Engineer: The target is the large ribosomal subunit protein uL6m from Marchantia polymorpha, and the binder is an antibody Fv.

Target sequence: MEAKFFCFLEIIGVGYKASTNAQGSILYLKLGFSHEIRLQVTPSVRVFCLKPNLICCTGMDHQKVTQFAAIVKSCKPPEVYKGKGIQYRNEIIHKKQGKKK

Starting design: VH: EVQLVQSGAEVKKPGSSVKVSCKASGYTFEIYFISWVRQAPGQGLEWMGEILPIIGKTYYAQKFQGRVTITADESTSTAYMELSSLRSEDTAVYYCARTSGGPSSYLDYWGQGTLVTVSS VL: NFMLTQPHSVSESPGKTVTISCTRSSGSIDDDDVQWYQQRPGSAPTTVIYRNNQRPSGVPDRFSGSIDSSSNSASLTISGLKTEDEADYYCQSYDSNVNVTVFGGGTKLTVL

Predicted starting complex, target first:
């Protein structure tokens, strides 16, 4: 899979976690609510949980990647004292045409 | 096939530093965490820290905070662990290991290990 | 921060079943997946169980993992024990609250 854009989200909070189904089509979020939040991943975006608290959204379409990342963040925005919630960590533009490594 | 190949054994004097390398192949190096784990003779596994190369994000075990520096070079697909102010208790085999993607942070591929001997 | 406690050693005869425990000191064993690694003398560890009860390709089905919420522990079970199973075994979890990997102290399995 070639991807041009990477957006990283960190989940801060005791017991807060993210995971995906085997296909990577559904993102599950445990955010301290009475229920687990389930988000259908946009077809043009790929989502990986690198850690239970670190989510990477990636794809070739910058707008689609950032739109999905914003939806994820909106599920639990950071609290006033920079406490529990989902926050952006990094956004990377990475050109892999012909891979130069 | 995923491979992690580490630098060779080292003998160091107390107070010096050691830098162990871990060259990765067979996967996209920059988007997986690489952990460093050591094992003193006859002892268990001790996690030291890890790095995600694409963003340079590191996490360190509190015991090693201030003495360990973990870095990565994307152009060579190589991670490094540097341990400073060496003592005899730092004599150990040092492993690098790749952390699999997904909700579990498990170490799915390991390097062969690098023996570091700190002689008194 | 939590700790994972394992027995120092276990032993059993070939053909029998052995269970190695891994008890979590604080928080729930259900909160973070448990992995198991096998390490033979002179070799790097290899994964035998991940995500509590999953086997990587190539690991025999006589290796199994389980979780017991009531005792706050995980278990690695090896049935049909073979002499080649003699090794050190480590459990592991990730503490996402402080971003550290936690290993158990290890268990030496002797096959007599």
């Amino acid at each position: 899979m070639e991807a041009k854009f990477f957006c990283f989200l960190e989940i801060i909070g005791v017991g807060y976690k993210a995971s995906t189904n085997a296909q990577g089509s559904i993102l599950y979020l445990k955010l301290g609510f009475s229920h687990e939040i389930r988000l259908q991943v946009t077809p043009s975006v790929r989502v990986f949980c690198l850690k239970p608290n670190l989510i990477c959204c990636t794809g070739m379409d910058h707008q689609k990647v950032t739109q999905f990342a914003a939806i994820v963040k909106s599920c639990k925005p950071p609290e006033v004292y920079k406490g529990k919630g989902i926050q952006y960590r990094n956004e990377i533009i990475h050109k892999k045409q012909g891979k130069k490594k | 096939e995923v491979q992690l190949v580490q630098s060779g054994a080292e003998v160091k004097k107390p107070g010096s530093s050691v830098k162990v390398s871990c060259k990765a192949s067979g996967y996209t190096f920059e988007i997986y965490f690489i952990s460093w784990v050591r094992q003193a003779p006859g002892q268990g596994l001790e996690w030291m820290g890890e790095i995600l190369p694409i963003i340079g994000k590191t996490y360190y075990a509190q015991k090693f905070q201030g003495r360990v520096t973990i870095t990565a070079d994307e152009s060579t697909s190589t991670a490094y662990m540097e341990l400073s102010s060496l003592r005899s208790e730092d004599t150990a085999v040092y492993y690098c290991a790749r952390t699999s993607g997904g909700p579990s942070s498990y170490l799915d591929y390991w390097g062969q290990g690098t023996l570091v001997t700190v002689s008194s | 921060n939590f700790m994972l406690t394992q027995p120092h050693s276990v032993s059993e005869s070939p053909g029998k079943t052995v269970t190695i425990s891994c008890t979590r000191s604080s928080g729930s064993i259900d909160d973070d997946d448990v992995q198991w690694y096998q390490q033979r003398p002179g070799s790097a560890p290899t994964t035998v169980i991940y995500r509590n009860n999953q086997r990587p390709s190539g690991v025999p089905d006589r290796f199994s993992g389980s979780i017991d919420s009531s005792s706050n522990s995980a278990s690695l079970t090896i049935s049909g024990l073979k002499t080649e199973d003699e090794a050190d075994y480590y459990c592991q979890s990730y503490d996402s609250n402080v971003n550290v990997t936690v290993f158990g102290g290890g268990t030496k399995l002797t096959v007599l």

How does the antibody sit?

Analyst: It lies across the target's strands and adjoining loops. Every structure and binding effect here is computed, not measured. Numbering is sequential along each chain, and binder residues are always marked heavy or light.

Heavy E50 forms a salt bridge with target K51, which heavy F33 and light Y94 also touch. Heavy L52, I54 and I55 in CDR-H2 cover a largely hydrophobic patch including target F6, F8, L50 and I92. Heavy G102 in CDR-H3 pairs its backbone with that of target C49. Light D32 forms a salt bridge with target K17, while light S96 and N99 hydrogen-bond to target N53.

Engineer: Take light S96N, in CDR-L3, where the serine rests on target N53 and bonds to it through the backbone. True or false: this variant binds less well than the starting design.

Analyst: True, it is predicted to bind less well, so the starting design remains the parent sequence. The variant has no reliable modelled pose, which leaves the asparagine's contacts and the cause uncertain.

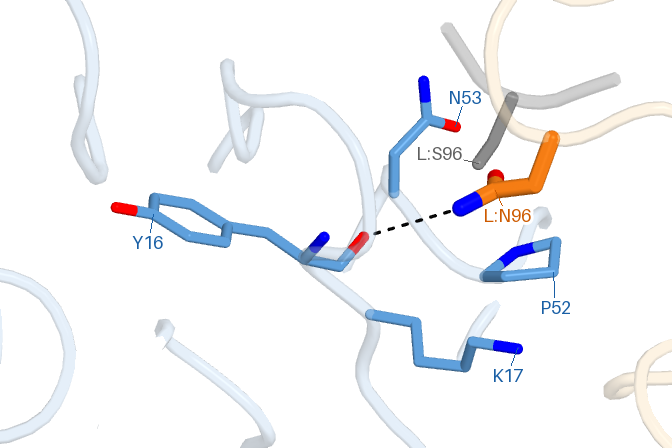
Light S96N near target Y16, K17, P52 and N53, with the old side chain gray, the new one orange and target residues blue. Each close-up shows one of several predicted models, with close polar atoms joined by dashes; the text follows the consensus of the predictions, so the two can differ.

Engineer: Heavy G101Q and S105W come together in CDR-H3. The glycine only grazes target C49, and the serine brushes target L50, K51 and P52. Tighter, looser or the same?

Analyst: Tighter, by prediction, and both swaps enter the parent sequence. The glutamine lies against target F48 and L50. The tryptophan covers target C49 through P52 and hydrogen-bonds to the backbone of C49 and L50. Larger side chains probably fill underused space, though neither swap can take the credit alone.

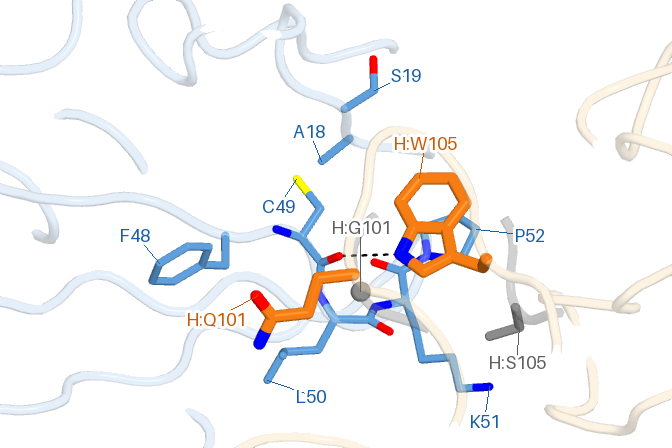
Heavy G101Q and S105W with target A18, S19 and F48 through P52.

Engineer: Light N99L replaces the CDR-L3 asparagine that hydrogen-bonds to target N53. Does this variant bind less well than the parent sequence?

Analyst: Yes, weaker binding is expected, and the swap is dropped. Leucine touches target N53, but its side chain cannot hydrogen-bond, and light S96 loses contact with target P52. A new bond from heavy Y59 to target E10 apparently fails to compensate.

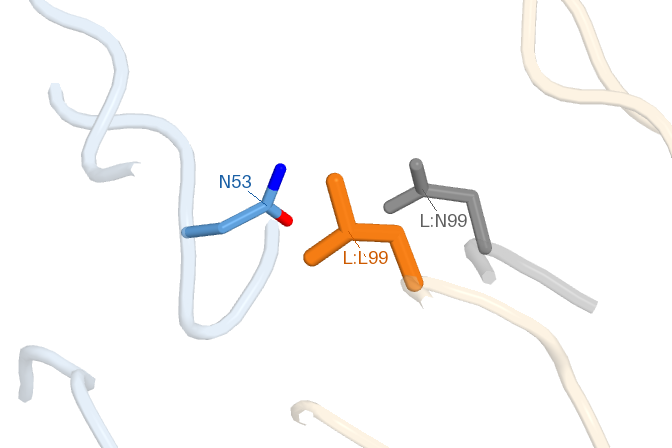
Light N99L beside target N53.

Engineer: Heavy I55, in CDR-H2, sits against target F8 and N90. What is the expected outcome of heavy I55L?

Analyst: Probably improved binding, so it carries forward. Leucine touches the same residues, while heavy I54 reaches target K95 and light S96 makes its backbone bond to target N53. Moving the side chain's branch point outward may let the loop settle more comfortably.

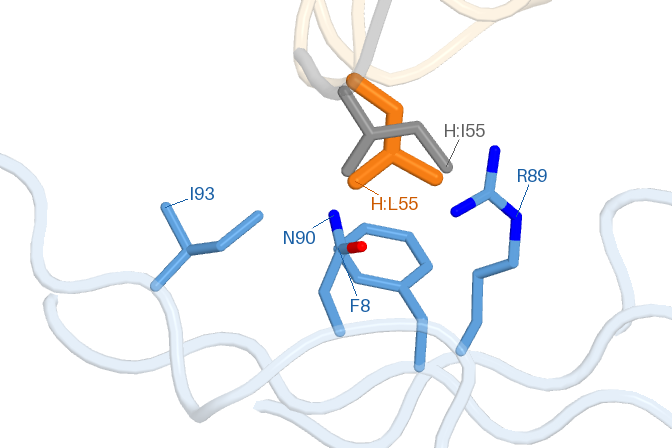
Heavy I55L with target F8, R89, N90 and I93.

Engineer: Heavy I31 in CDR-H1 touches target M1 and F6, and light N97 in CDR-L3 touches target V14. What happens with heavy I31W plus light N97Q?

Analyst: Predicted binding stays about level, and the parent sequence stands. The glutamine keeps target V14, and the tryptophan meets target F6, F8 and C56. However, heavy I54 loses target F6, F8 and K95, so the large ring may simply take over surface another residue already covers.

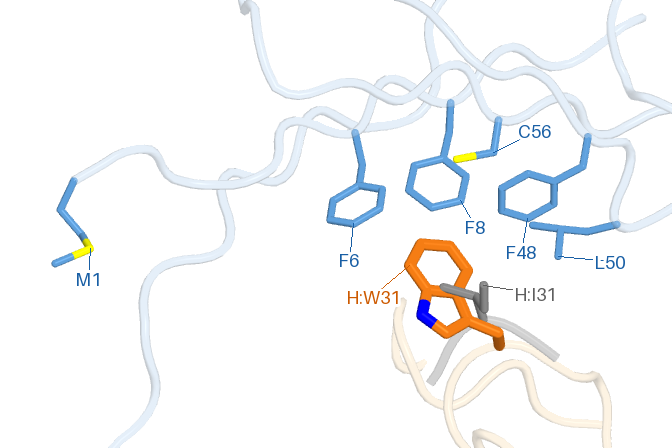
Heavy I31W among target M1, F6, F8, F48, L50 and C56.

Engineer: Heavy F33 in CDR-H1 contacts target L50, K51 and L54, while light D32 in CDR-L1 pairs with target K17. True or false: heavy F33S with light D32E weakens binding.

Analyst: True, the predicted loss is large, and neither is kept. Glutamate preserves the salt bridge, but serine hardly reaches target K51. The pose shifts, and light Y94 also loses that lysine. Removing the aromatic ring is the likelier cause, although the pair does not isolate it.

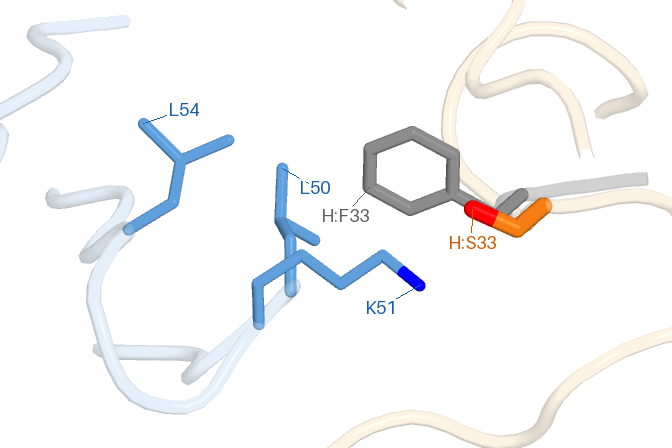
Heavy F33S with target L50, K51 and L54.

Engineer: Give a verdict on heavy I31L, replacing the isoleucine against target M1 and F6: tighter, looser or the same?

Analyst: Tighter in the predictions, and it joins the parent sequence. Leucine keeps both contacts and adds target F48. Heavy I54 trades target K95 for H94, and heavy E74 loses its salt bridge to target K95. Leucine's shape seems to suit this aromatic patch enough to outweigh that loss.

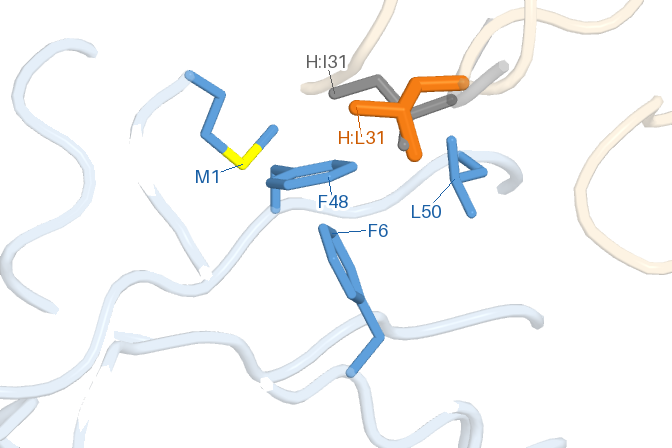
Heavy I31L with target M1, F6, F48 and L50.

Engineer: In CDR-H1, heavy E30 leans on target H94, and heavy L31 on target M1, F6 and F48. Does a variant with heavy E30Q and L31D bind less well?

Analyst: Yes, far less well by computation, so both are discarded. The glutamine has no stable contact, the aspartate only skims target F6 and L50, and heavy F33 loses target L50. A charge beside hydrophobic surface is plausibly costly, though the glutamine may contribute too.

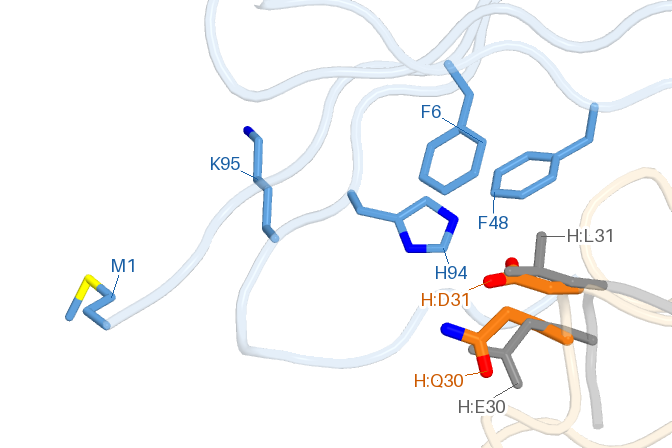
Heavy E30Q and L31D with target M1, F6, F48, H94 and K95.

Engineer: What is the expected outcome of heavy F33N with light D31T? The phenylalanine covers target L50, K51 and L54, and the CDR-L1 aspartate bonds through its backbone to target K17.

Analyst: Greatly diminished binding is expected, leaving the parent sequence unchanged. Threonine retains the backbone bond. Asparagine bonds to the backbone of target L50 but gives up the ring's packing, and heavy W105 stops packing against that leucine. This again suggests that a small polar residue cannot replace the ring, though a second swap is present.

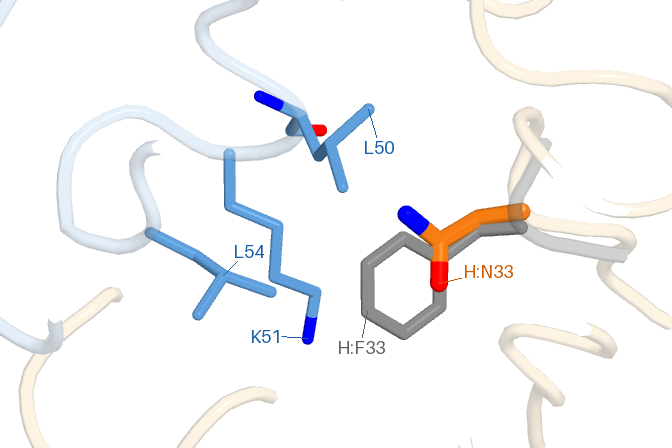
Heavy F33N with target L50, K51 and L54.

Engineer: In CDR-H3, heavy P103 just brushes target T20, while heavy W105 spans target S19 and C49 through P52. What happens with heavy P103Y and W105T?

Analyst: Modelled binding deteriorates, and the pair is set aside. Tyrosine finds no lasting partner, and threonine scarcely reaches target P52. The pose moves, and light D32 loses its salt bridge to target K17. Losing the tryptophan's broad face and hydrogen bonds is a likely reason, but replacing proline could also disturb the loop.

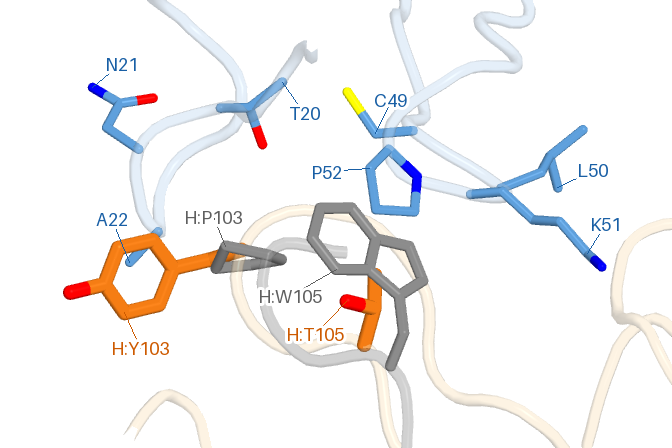
Heavy P103Y and W105T with target T20 through A22 and C49 through P52.

Engineer: Heavy L55 now touches target F8, N90 and I92. True or false: with heavy L55F, the antibody no longer binds as well as the parent sequence.

Analyst: True, according to the prediction, so leucine stays. Phenylalanine reaches the same residues, but heavy I54 loses target F6 and H94. The bulkier ring may displace its neighbor without adding anything of its own.

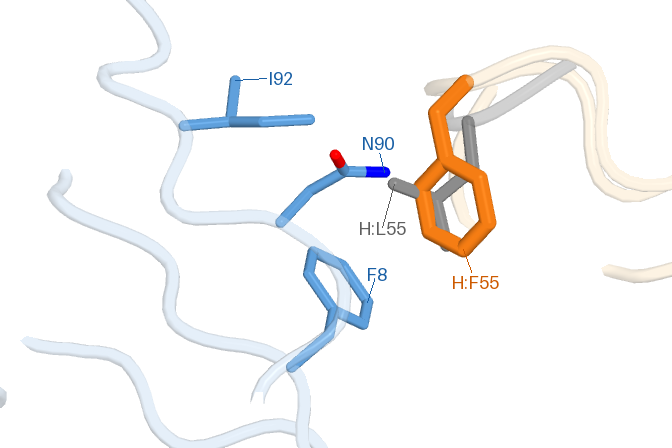
Heavy L55F with target F8, N90 and I92.

Engineer: Heavy L31I and W105S restore two starting residues. The leucine contacts target M1, F6 and F48, and the tryptophan covers target S19 and C49 through P52. Tighter, looser or the same?

Analyst: Looser, as computed, so neither reversal is kept. Isoleucine touches only target F6, and serine offers a hydrogen bond to target K51 in place of broad packing. Both sites cover less of the target, which fits the earlier gains.

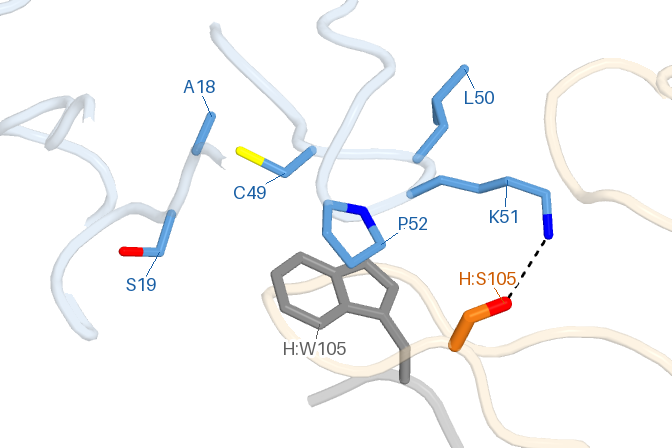
Heavy W105S with target A18, S19 and C49 through P52.

Engineer: Light S96N comes up again on the current parent sequence, where the serine's backbone bonds to target N53. Does this variant bind less well?

Analyst: No, it is predicted to bind about as well, and serine stays. Asparagine rests on target P52 instead, and light N97 loses a bond to the backbone of target G15. The contrast with the earlier result may reflect the changed heavy chain or that earlier uncertain pose.

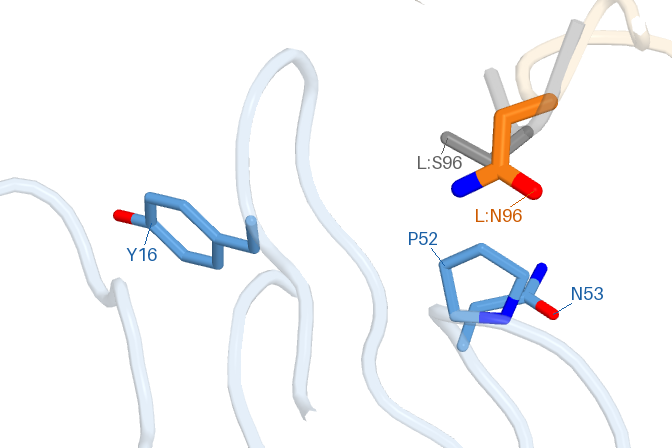
Light S96N with target Y16, P52 and N53.

Engineer: In CDR-H2, heavy L52 sits on target L50, and heavy Y59 lightly touches target E10. What is the expected outcome of heavy L52Q with Y59L?

Analyst: Sharply diminished binding is predicted, and both are dropped. Glutamine contacts target F8 and L50, while the new leucine has no consistent contact. Heavy I54 loses target H94, and light N97 loses target V14. Burying a polar amide among hydrophobic residues may be the cost, though losing the tyrosine could matter as well.

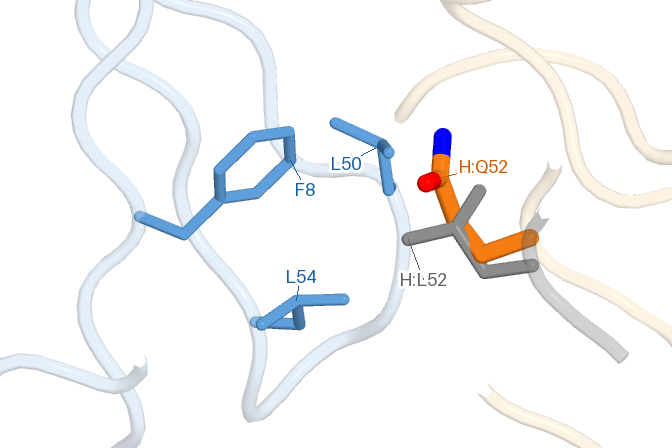
Heavy L52Q with target F8, L50 and L54.

Engineer: What happens when light N99Y replaces the asparagine that hydrogen-bonds to target N53?

Analyst: Computed binding stays roughly level, so the parent sequence holds. Tyrosine lies against target N53 without the bond. Leucine also loses that bond and fares worse, so the broader ring may compensate where leucine cannot, though the contacts do not settle this.

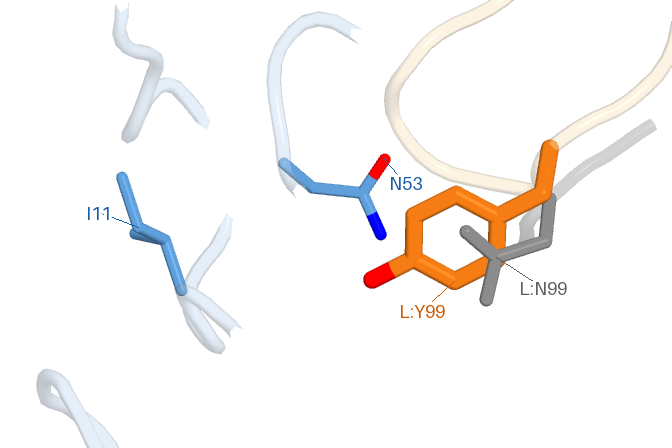
Light N99Y with target I11 and N53.

Engineer: Heavy K57 in CDR-H2 lies near the like charge of target R89, and heavy P103 grazes target T20. True or false: heavy K57L with P103S weakens binding.

Analyst: False, it is predicted to bind better, and both carry forward. Leucine rests against target R89. Serine only skims target S19 and T20, but heavy G102 gains a backbone bond with target T20. Heavy F33 and W105 lose their contacts with target L50. Relief of charge repulsion and a more flexible CDR-H3 are both plausible, and their shares cannot be separated.

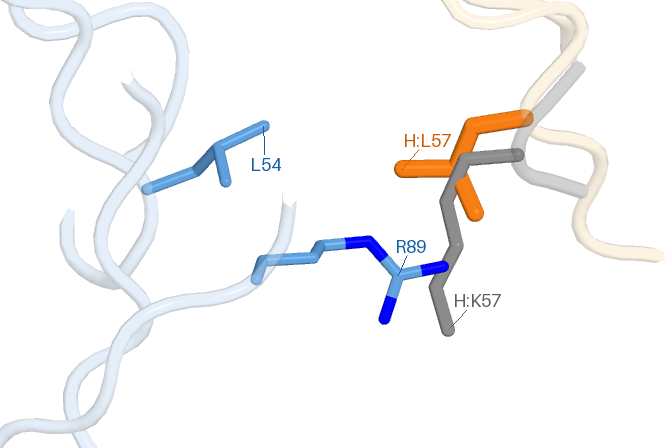
Heavy K57L with target L54 and R89.

Engineer: Heavy G102 now pairs its backbone with target T20 and C49. What is the verdict on heavy G102L: tighter, looser or the same?

Analyst: Looser, by prediction, so glycine stays. Leucine makes no steady contact, and both backbone bonds disappear. Heavy L52 loses target L50 and heavy W105 loses target S19, despite some gains elsewhere. Glycine probably permits a close approach or backbone shape that leucine cannot match.

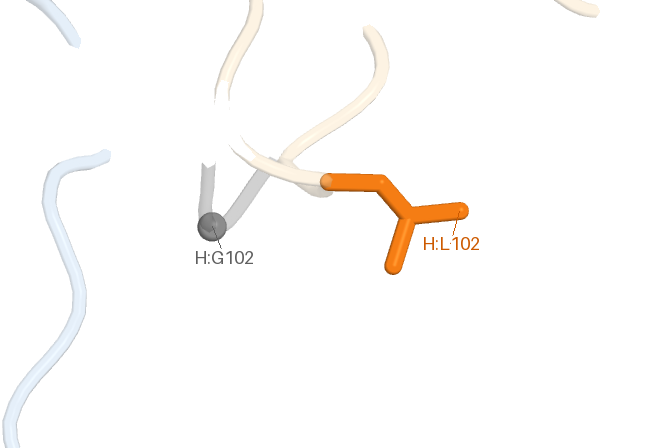
Heavy G102L, with the old binder laid onto the new pose and no target residue close enough to draw.

Engineer: Which design comes out best overall?

Analyst: The one carrying heavy I31L, I55L, K57L, G101Q, P103S and S105W, with the light chain unchanged. It is predicted to bind far better than the start, and its interface is modelled with confidence.

Final design: VH: EVQLVQSGAEVKKPGSSVKVSCKASGYTFELYFISWVRQAPGQGLEWMGEILPILGLTYYAQKFQGRVTITADESTSTAYMELSSLRSEDTAVYYCARTSQGSSWYLDYWGQGTLVTVSS VL: NFMLTQPHSVSESPGKTVTISCTRSSGSIDDDDVQWYQQRPGSAPTTVIYRNNQRPSGVPDRFSGSIDSSSNSASLTISGLKTEDEADYYCQSYDSNVNVTVFGGGTKLTVL

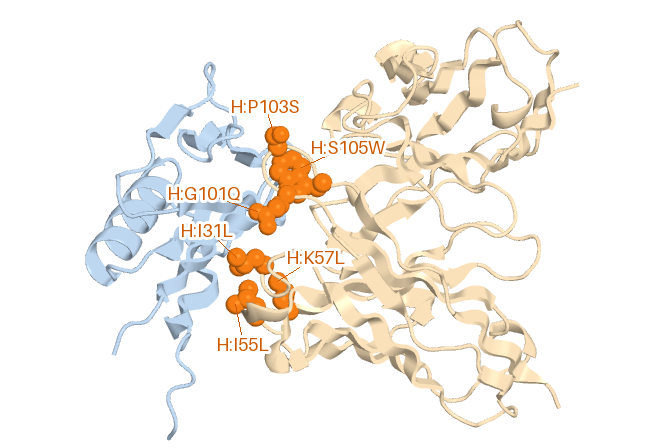
The whole final complex, with the target pale blue, the binder pale orange and side chains that differ from the start as orange spheres.

Engineer: What does this target want from a binder?

Analyst: The predictions favor medium-sized hydrophobic side chains over target F6, F8, L50 and I92, namely leucine at heavy 31, 52 and 55, alongside heavy I54. Around target K51 they favor aromatic packing from heavy F33, heavy W105 and light Y94, with heavy E50 supplying the opposite charge. Heavy Q101 covers target F48 and L50, glycine at heavy 102 allows backbone pairing with target T20 and C49, and uncharged heavy L57 suits target R89. At target N53, light 99 does about equally well with asparagine or tyrosine.

They disfavor leucine at light 99 or heavy 102 and phenylalanine at heavy 55. On the less direct evidence of paired swaps, they also discourage charged or polar side chains at heavy 31, 33 and 52, a small residue at heavy 105, and a positive charge facing target R89.